# Nanobody variants against a bacterial DksA/TraR zinc finger protein

The target is a bacterial zinc finger DksA/TraR C4-type domain-containing protein.

Target sequence: MDKKLTKTFIDSQKERLEKDLKKILQQIEDLKKDDPFSDPDHASDNAAVDTDVREQVGHDTIEAQIKDLNRKTNDIKAALGRIEKNKYGHCEKCGKVVPLARLKLIPEAQYCVACEAKLRQ

Starting nanobody (numbered sequentially, without an antibody scheme): EVQLVESGGGLVQAGGSLRLSCAASGFTVDKAFMYWYRQAPGKQRVVVASIISENYLVMSNSVKGRFTISRDNAKNTVYLQMNSLKPEDTAVYYCAREEREDGERYYHWGQGTQVTVSS

The two are predicted to dock like this:
Amino acid sequence: MDKKLTKTFIDSQKERLEKDLKKILQQIEDLKKDDPFSDPDHASDNAAVDTDVREQVGHDTIEAQIKDLNRKTNDIKAALGRIEKNKYGHCEKCGKVVPLARLKLIPEAQYCVACEAKLRQ
Amino acid sequence: EVQLVESGGGLVQAGGSLRLSCAASGFTVDKAFMYWYRQAPGKQRVVVASIISENYLVMSNSVKGRFTISRDNAKNTVYLQMNSLKPEDTAVYYCAREEREDGERYYHWGQGTQVTVSS
């Protein structure tokens, strides 16, 4: 039978996402200390961010860490939005249900495994 | 139209307390990511607190243990309770709402309320 996502599961994922978001925002705060670049004009998080793990030679890795954490916060907030709109658990590209095992591992997952693999190429 | 109106600022002695209010209209605060920022003279605006949900709040390290963010959904209002105030807390405090649309994020700001902490 179709493995429908239950309300109980979605509620638990919502709490995980909120808890993860809090943790990541706290990590960003800790990395910034008294960082003066906190003007959130709508472009501050839009600095181009390469998700590849290759680090830039000679640059401060703290800035790269903050960019990676901000991308994670964006993914988590998007997942919370999908829960609010009753769309959680569906691949954003193909519309198929994201496997339960994947959602358990990565609550903020936007794509099924196949679509995720294509985007990483 | 989204509006955020801050109130509750003023002059207070070090060690004192203030409660800031942010009355929101045009959206529901329980469905939004809400923040308090502050901007000290000559400095950039920095986050002070954010509320993710009733159970998940983030406070900046400089105010943790002294400030508390909360919301009242019935009044559509977000609060910042400020205790044990220090002169370095002197700033204009802003309420902010993060909105996300088509992968873009942007903020709506209130007008700000001045908090001045004297020695």

All structures and binding outcomes here are computational predictions, and none has been measured.

## Variant 1: R105F

R105F, in CDR3, is predicted to be deleterious. In the parent sequence, Arg105 sits near the target's Lys77, so removing its positive charge might seem helpful. With phenylalanine, however, the complex cannot be modelled reliably, which leaves the loss unexplained. Arg105 stays.

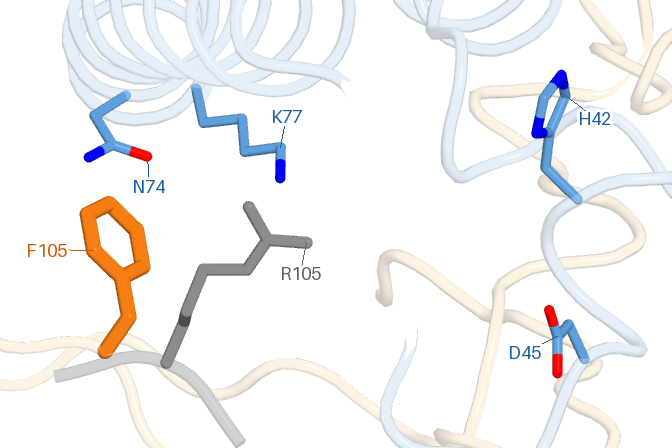
R105F near target Asn74 and Lys77, with the old side chain in gray, the new one in orange and target residues in blue. These views use one predicted model apiece and draw its polar contacts as dashes; only those that persist from model to model count as bonds in the text.

## Variant 2: S53T

Computed binding goes down sharply with S53T in CDR2. Ser53 hydrogen bonds to target Glu18. Threonine keeps the hydroxyl and adds a methyl group that may be hard to accommodate in this parent sequence, although there is no dependable pose to check that against.

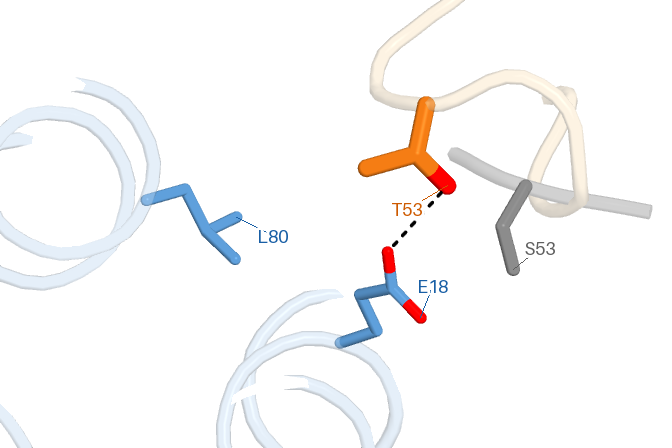
S53T beside target Glu18 and Leu80.

## Variant 3: V58M

The CDR2 mutation V58M ranks worse than the parent sequence. Val58 rests against Lys22 and Leu25 on a target helix. Methionine is also hydrophobic, but longer and more flexible. Its placement is uncertain, so a preference for a compact side chain is only an inference.

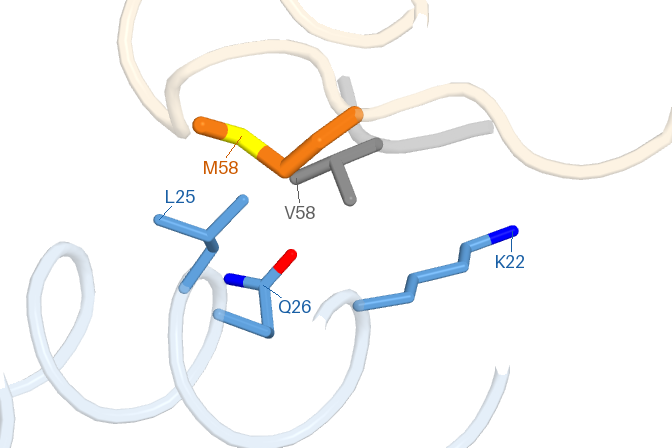
V58M with target Lys22, Leu25 and Gln26.

## Variant 4: F33P+L57H

Together, F33P+L57H are predicted to be damaging. Phe33 in CDR1 lies against target Lys77 and Leu80, while the backbone of Leu57 in CDR2 hydrogen bonds to target Lys22. Proline removes an aromatic surface and restricts the backbone, but with two mutations and no trustworthy pose, neither can be singled out.

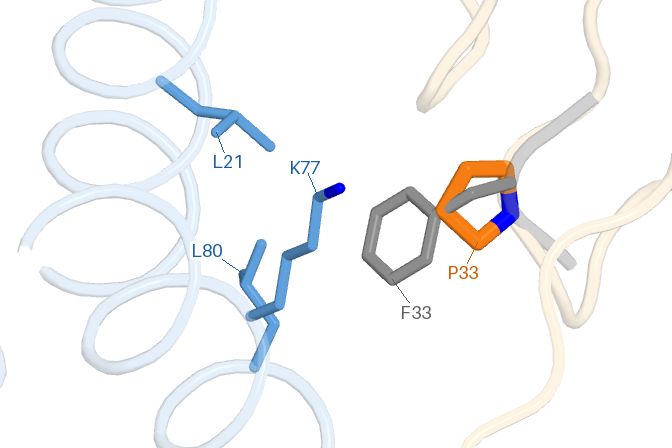
F33P overlaid on the parent pose, with target Leu21, Lys77 and Leu80.

## Variant 5: Y107K

Y107K, in CDR3, ranks far worse. Tyr107 has no consistent contact with the target, and the variant finds no well-defined binding mode. The contacts do not account for a drop this large.

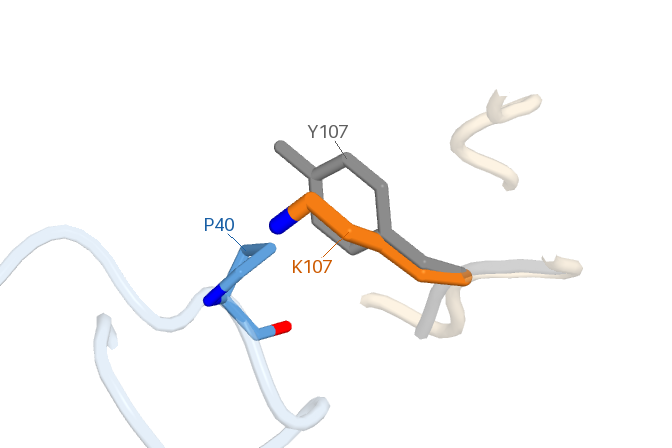
Y107K overlaid on the parent pose, near target Pro40.

## Variant 6: R100Y

R100Y is predicted to be neutral. Arg100 in CDR3 hydrogen bonds to target Asn74 and leans on both Asn74 and Lys77, close to the lysine's positive charge. Tyrosine keeps the packing and the bond, removes the like-charge pairing and adds a hydrogen bond to the Asn74 backbone. That tidier chemistry brings no net gain, so Arg100 remains.

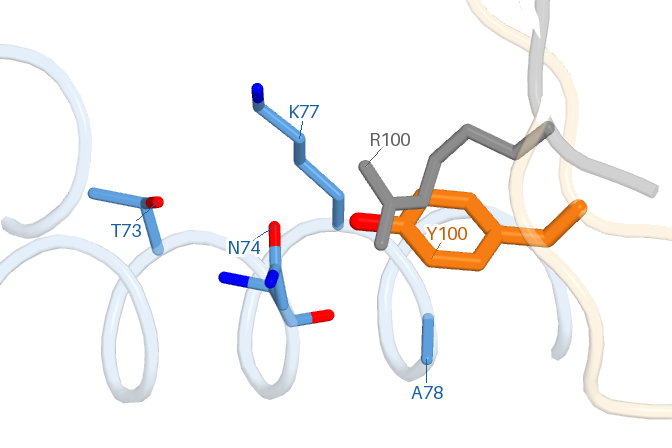
R100Y among target Thr73, Asn74, Lys77 and Ala78.

## Variant 7: Y107S

With Y107S, computed binding falls steeply. As with lysine, no steady target contact is removed, yet the nanobody can no longer be placed with confidence. Tyr107 may support the shape of CDR3 in this parent sequence, and it stays.

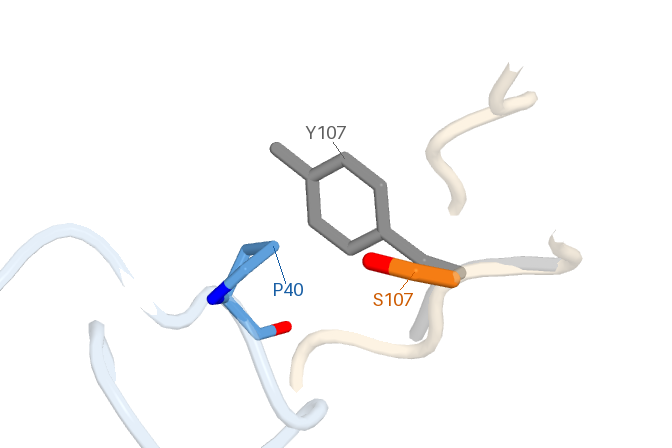
Y107S superimposed on the parent pose, with target Pro40.

## Variant 8: Y56M

Y56M, in CDR2, is predicted to be deleterious. Tyr56 hydrogen bonds to target Glu15 and spreads across Glu15, Glu18, Lys19 and Lys22. Methionine has neither the ring nor the hydroxyl, and the model is too uncertain to show what it offers in exchange.

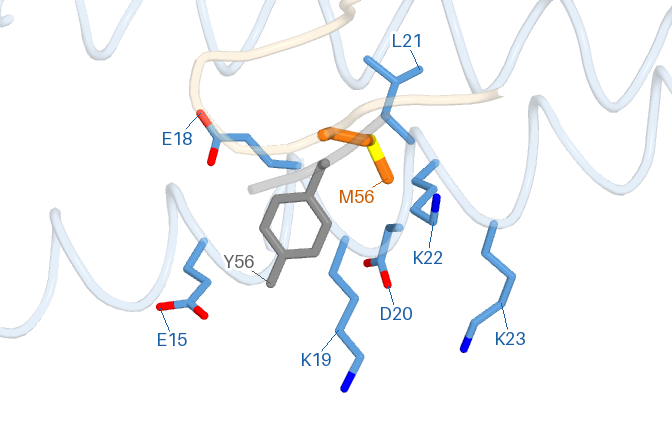
Y56M overlaid on the parent pose, along target Glu15, Glu18, Lys19 and Lys22.

## Variant 9: Y56L

Y56L is predicted to be beneficial and joins the parent sequence. Leu56 gives up target Glu15 and Lys19, keeps Glu18 and Lys22, and reaches Leu21. The pose shifts, separating binder Phe33 from target Leu80 and binder Ile52 from target Glu18 and Lys22.

The tyrosine's hydrogen bond is evidently dispensable. Since methionine ranks worse, hydrophobicity alone seems insufficient, and leucine's branched shape probably suits the patch around target Leu21.

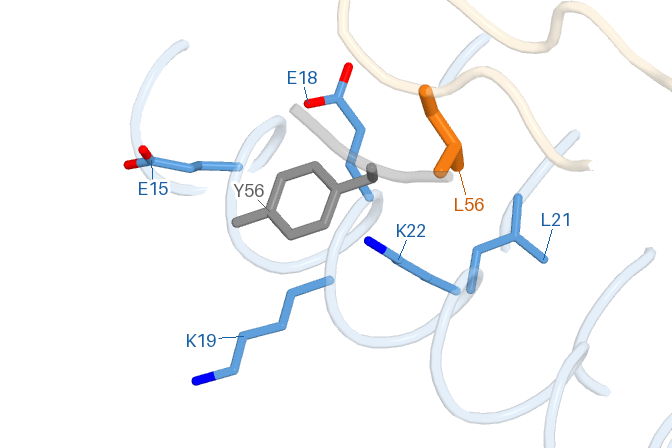
Y56L with target Glu15, Glu18, Lys19, Leu21 and Lys22.

## Variant 10: D30S

The CDR1 mutation D30S is predicted to be tolerated, without a gain, and is not kept. Neither side chain steadily touches the target. The pose moves, and a new hydrogen bond from framework Asn61 to target Glu29 may offset the lost salt bridge from binder Lys31 to target Glu84.

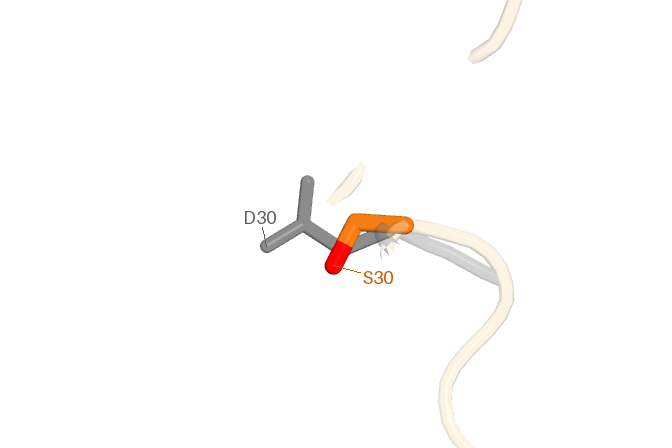
D30S, with the parent laid onto the variant's pose and no target residue close enough to draw.

## Variant 11: F33W

Computed binding goes down with F33W. Phe33 now contacts only target Lys77, and the larger tryptophan reaches Leu80 as well. But the nanobody shifts, losing its Lys31 salt bridge to target Glu84 and its Arg100 hydrogen bond to target Asn74. The extra packing probably does not repay those losses.

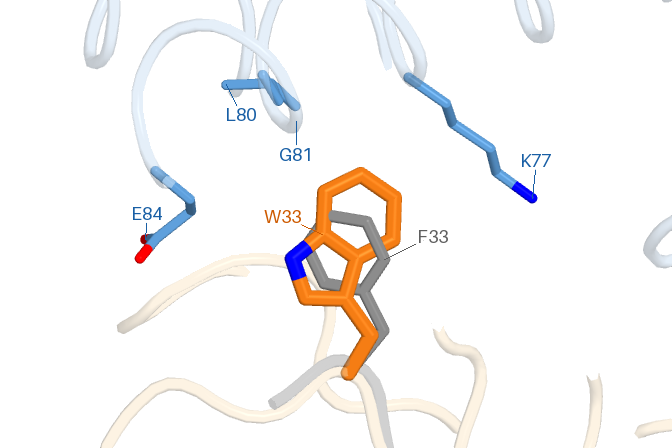
F33W near target Lys77, Leu80, Gly81 and Glu84, with the parent laid onto the variant's pose.

## Variant 12: S53T+R105F

S53T+R105F ranks better and becomes the parent sequence. Thr53 keeps the hydrogen bond to target Glu18 and adds packing against Lys14, Glu18 and Leu80, spanning two helical stretches. Arg105, which at this point hydrogen bonds to target Asn74, gives way to a ring that rests on the same residue.

Each mutation ranks worse alone in the starting sequence. The pose adopted with Leu56 may make room for them, or they may depend on each other. This variant cannot divide the credit.

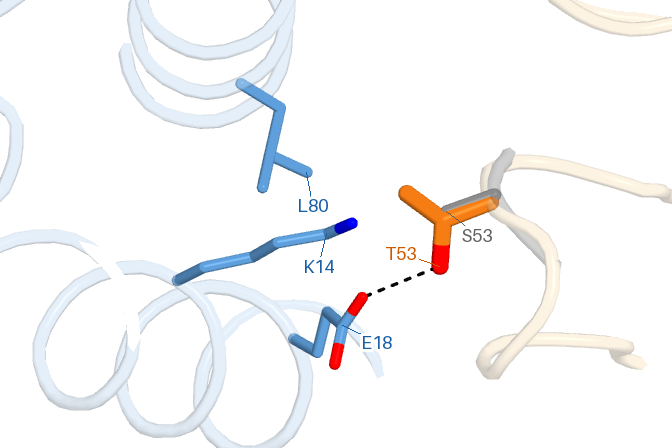
S53T between target Lys14, Glu18 and Leu80.

## Variant 13: N55T

N55T, in CDR2, is predicted to be damaging. Asn55 only grazes target Glu18, whereas threonine hydrogen bonds to it. Binder Arg100 also gains a bond to the target's Asn74 backbone, while framework Lys64 loses one to target Gln26. These changes do not clearly explain the decline, and Asn55 stays.

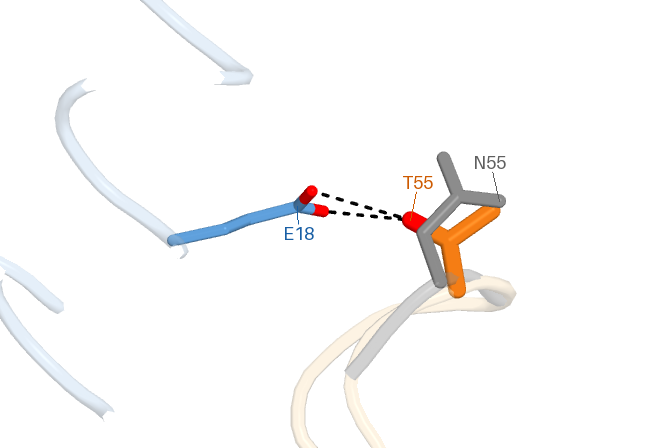
N55T next to target Glu18.

## Variant 14: Y107S

Y107S is predicted to be advantageous in this parent sequence and is carried forward. Position 107 still makes no steady target contact, but binder Arg100 changes partners. It leaves target Asn74 and Lys77, settles against Ala78 and forms a salt bridge with Glu92, albeit near the positive Arg82.

The effect looks indirect, perhaps through a rearrangement of CDR3. The same mutation ranks far worse in the starting sequence, so its value depends on the mutations already present.

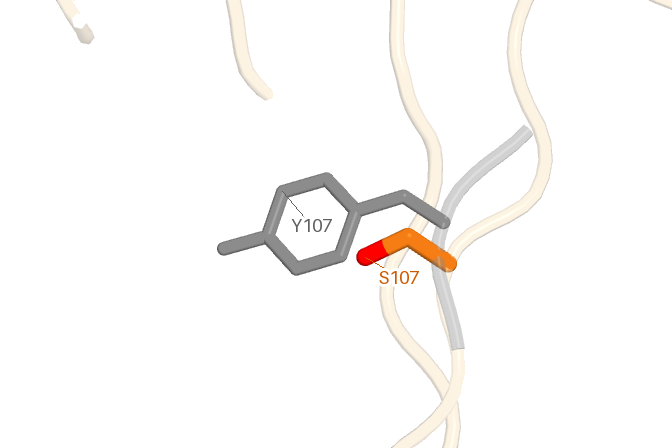
Y107S, with no target residue near enough to be shown.

## Variant 15: F105I

F105I ranks worse. Phe105 now covers target Asn74, Lys77 and Ala78, while isoleucine merely brushes Asn74. Binder Arg100 also returns to Asn74 and Lys77, giving up its salt bridge with target Glu92. The broad ring seems both to fill this patch and to favor the arginine's position by Glu92.

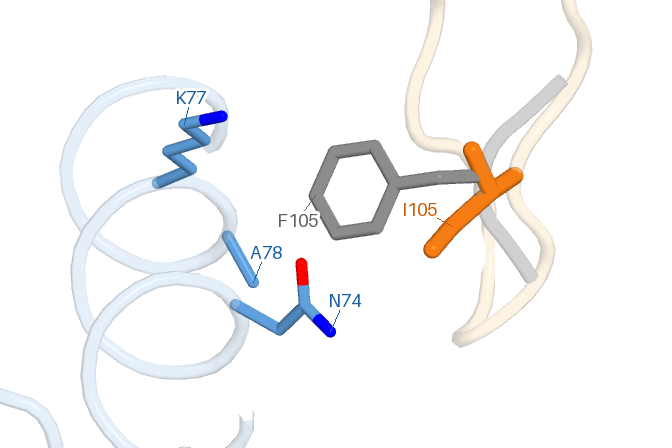
F105I facing target Asn74, Lys77 and Ala78.

## Variant 16: E98D+F105N

The CDR3 pair E98D+F105N is predicted to be strongly deleterious. Asp98 retains the salt bridge that Glu98 makes with target Lys77. Asn105 hardly reaches target Asn74, so the ring's packing disappears, and binder Arg100 again loses target Glu92. This resembles F105I, but a further cost from the shorter acid cannot be excluded.

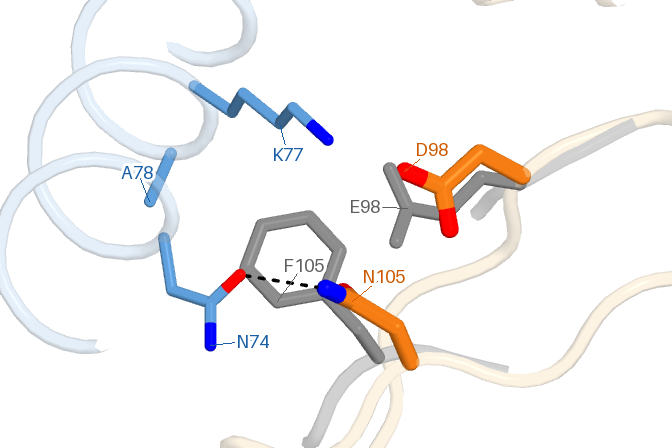
E98D+F105N with target Asn74, Lys77 and Ala78.

## Variant 17: I52F+T53S

Computed binding drops a long way with I52F+T53S in CDR2. Ile52 sits against target Leu21, whereas phenylalanine finds no lasting contact. Ser53 loses threonine's packing and hydrogen bond, barely meeting target Glu18, and binder Glu54 loses its salt bridge to target Lys14. Framework Asn61 trades packing on target Glu29 for a bond to its backbone. CDR2 appears to be less well seated, though either mutation could be responsible.

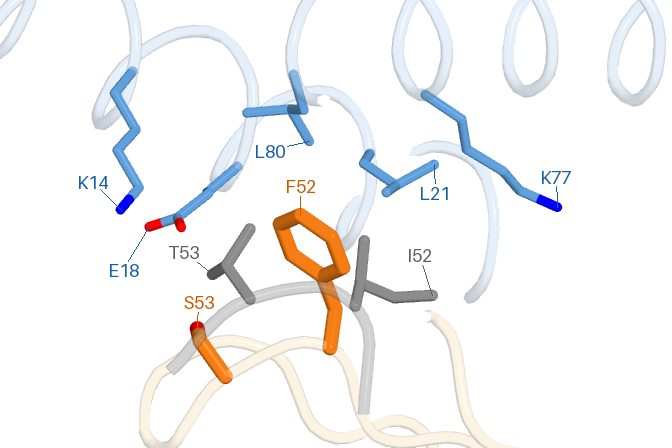
I52F+T53S near target Lys14, Glu18, Leu21 and Leu80.

## Variant 18: R100Y

R100Y leaves computed binding about where it is, and the parent sequence stands. Tyrosine keeps the contact with target Ala78, replaces the Glu92 salt bridge with a hydrogen bond and packing, and avoids the like charge of Arg82. Binder Glu99 gains a salt bridge to target Lys85. The gains and losses apparently balance.

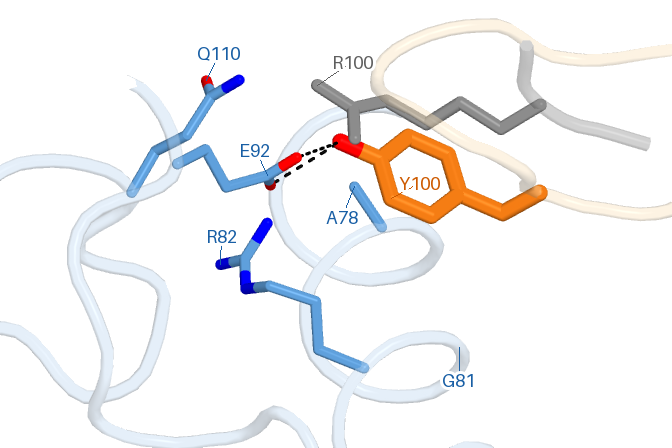
R100Y with target Ala78, Gly81, Arg82, Glu92 and Gln110.

## The final sequence: S53T+Y56L+R105F+Y107S

Variant 14 is the best overall and ranks far better than the start, with a confidently predicted interface.

Final nanobody: EVQLVESGGGLVQAGGSLRLSCAASGFTVDKAFMYWYRQAPGKQRVVVASIITENLLVMSNSVKGRFTISRDNAKNTVYLQMNSLKPEDTAVYYCAREEREDGEFYSHWGQGTQVTVSS

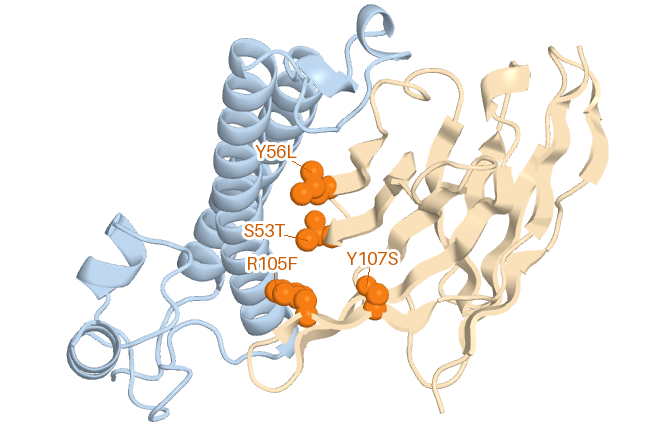
The whole final complex, with the target in pale blue, the nanobody in pale orange and the mutated side chains as orange spheres.

## What this target wants from a binder

The predictions favor a binder that spans two helical stretches of the target, Lys14 to Glu29 and Asn74 to Glu84. On the first, they favor compact, branched side chains in CDR2. Binder Ile52 and Leu56 meet target Leu21, Val58 meets Leu25, and Thr53 combines packing with a hydrogen bond to Glu18.

On the second, target Lys77 is the hub, surrounded by binder Phe33 and Phe105, a hydrogen bond from Tyr35 and a salt bridge from Glu98. In the final background, position 105 does best with the aromatic ring, while position 100 accepts either arginine or tyrosine as a partner for target Glu92. Complementary charges complete the site, pairing binder Lys31 with target Glu84 and binder Glu54 with target Lys14.

In the backgrounds tested, the predictions disfavor tryptophan at binder position 33, threonine at 55, methionine at 56 or 58, smaller replacements for Phe105, and the I52F+T53S pair. They favor Ser107 with Thr53, Leu56 and Phe105 in place, but not in the starting sequence, so a rejected mutation can be worth retesting once the pose has changed.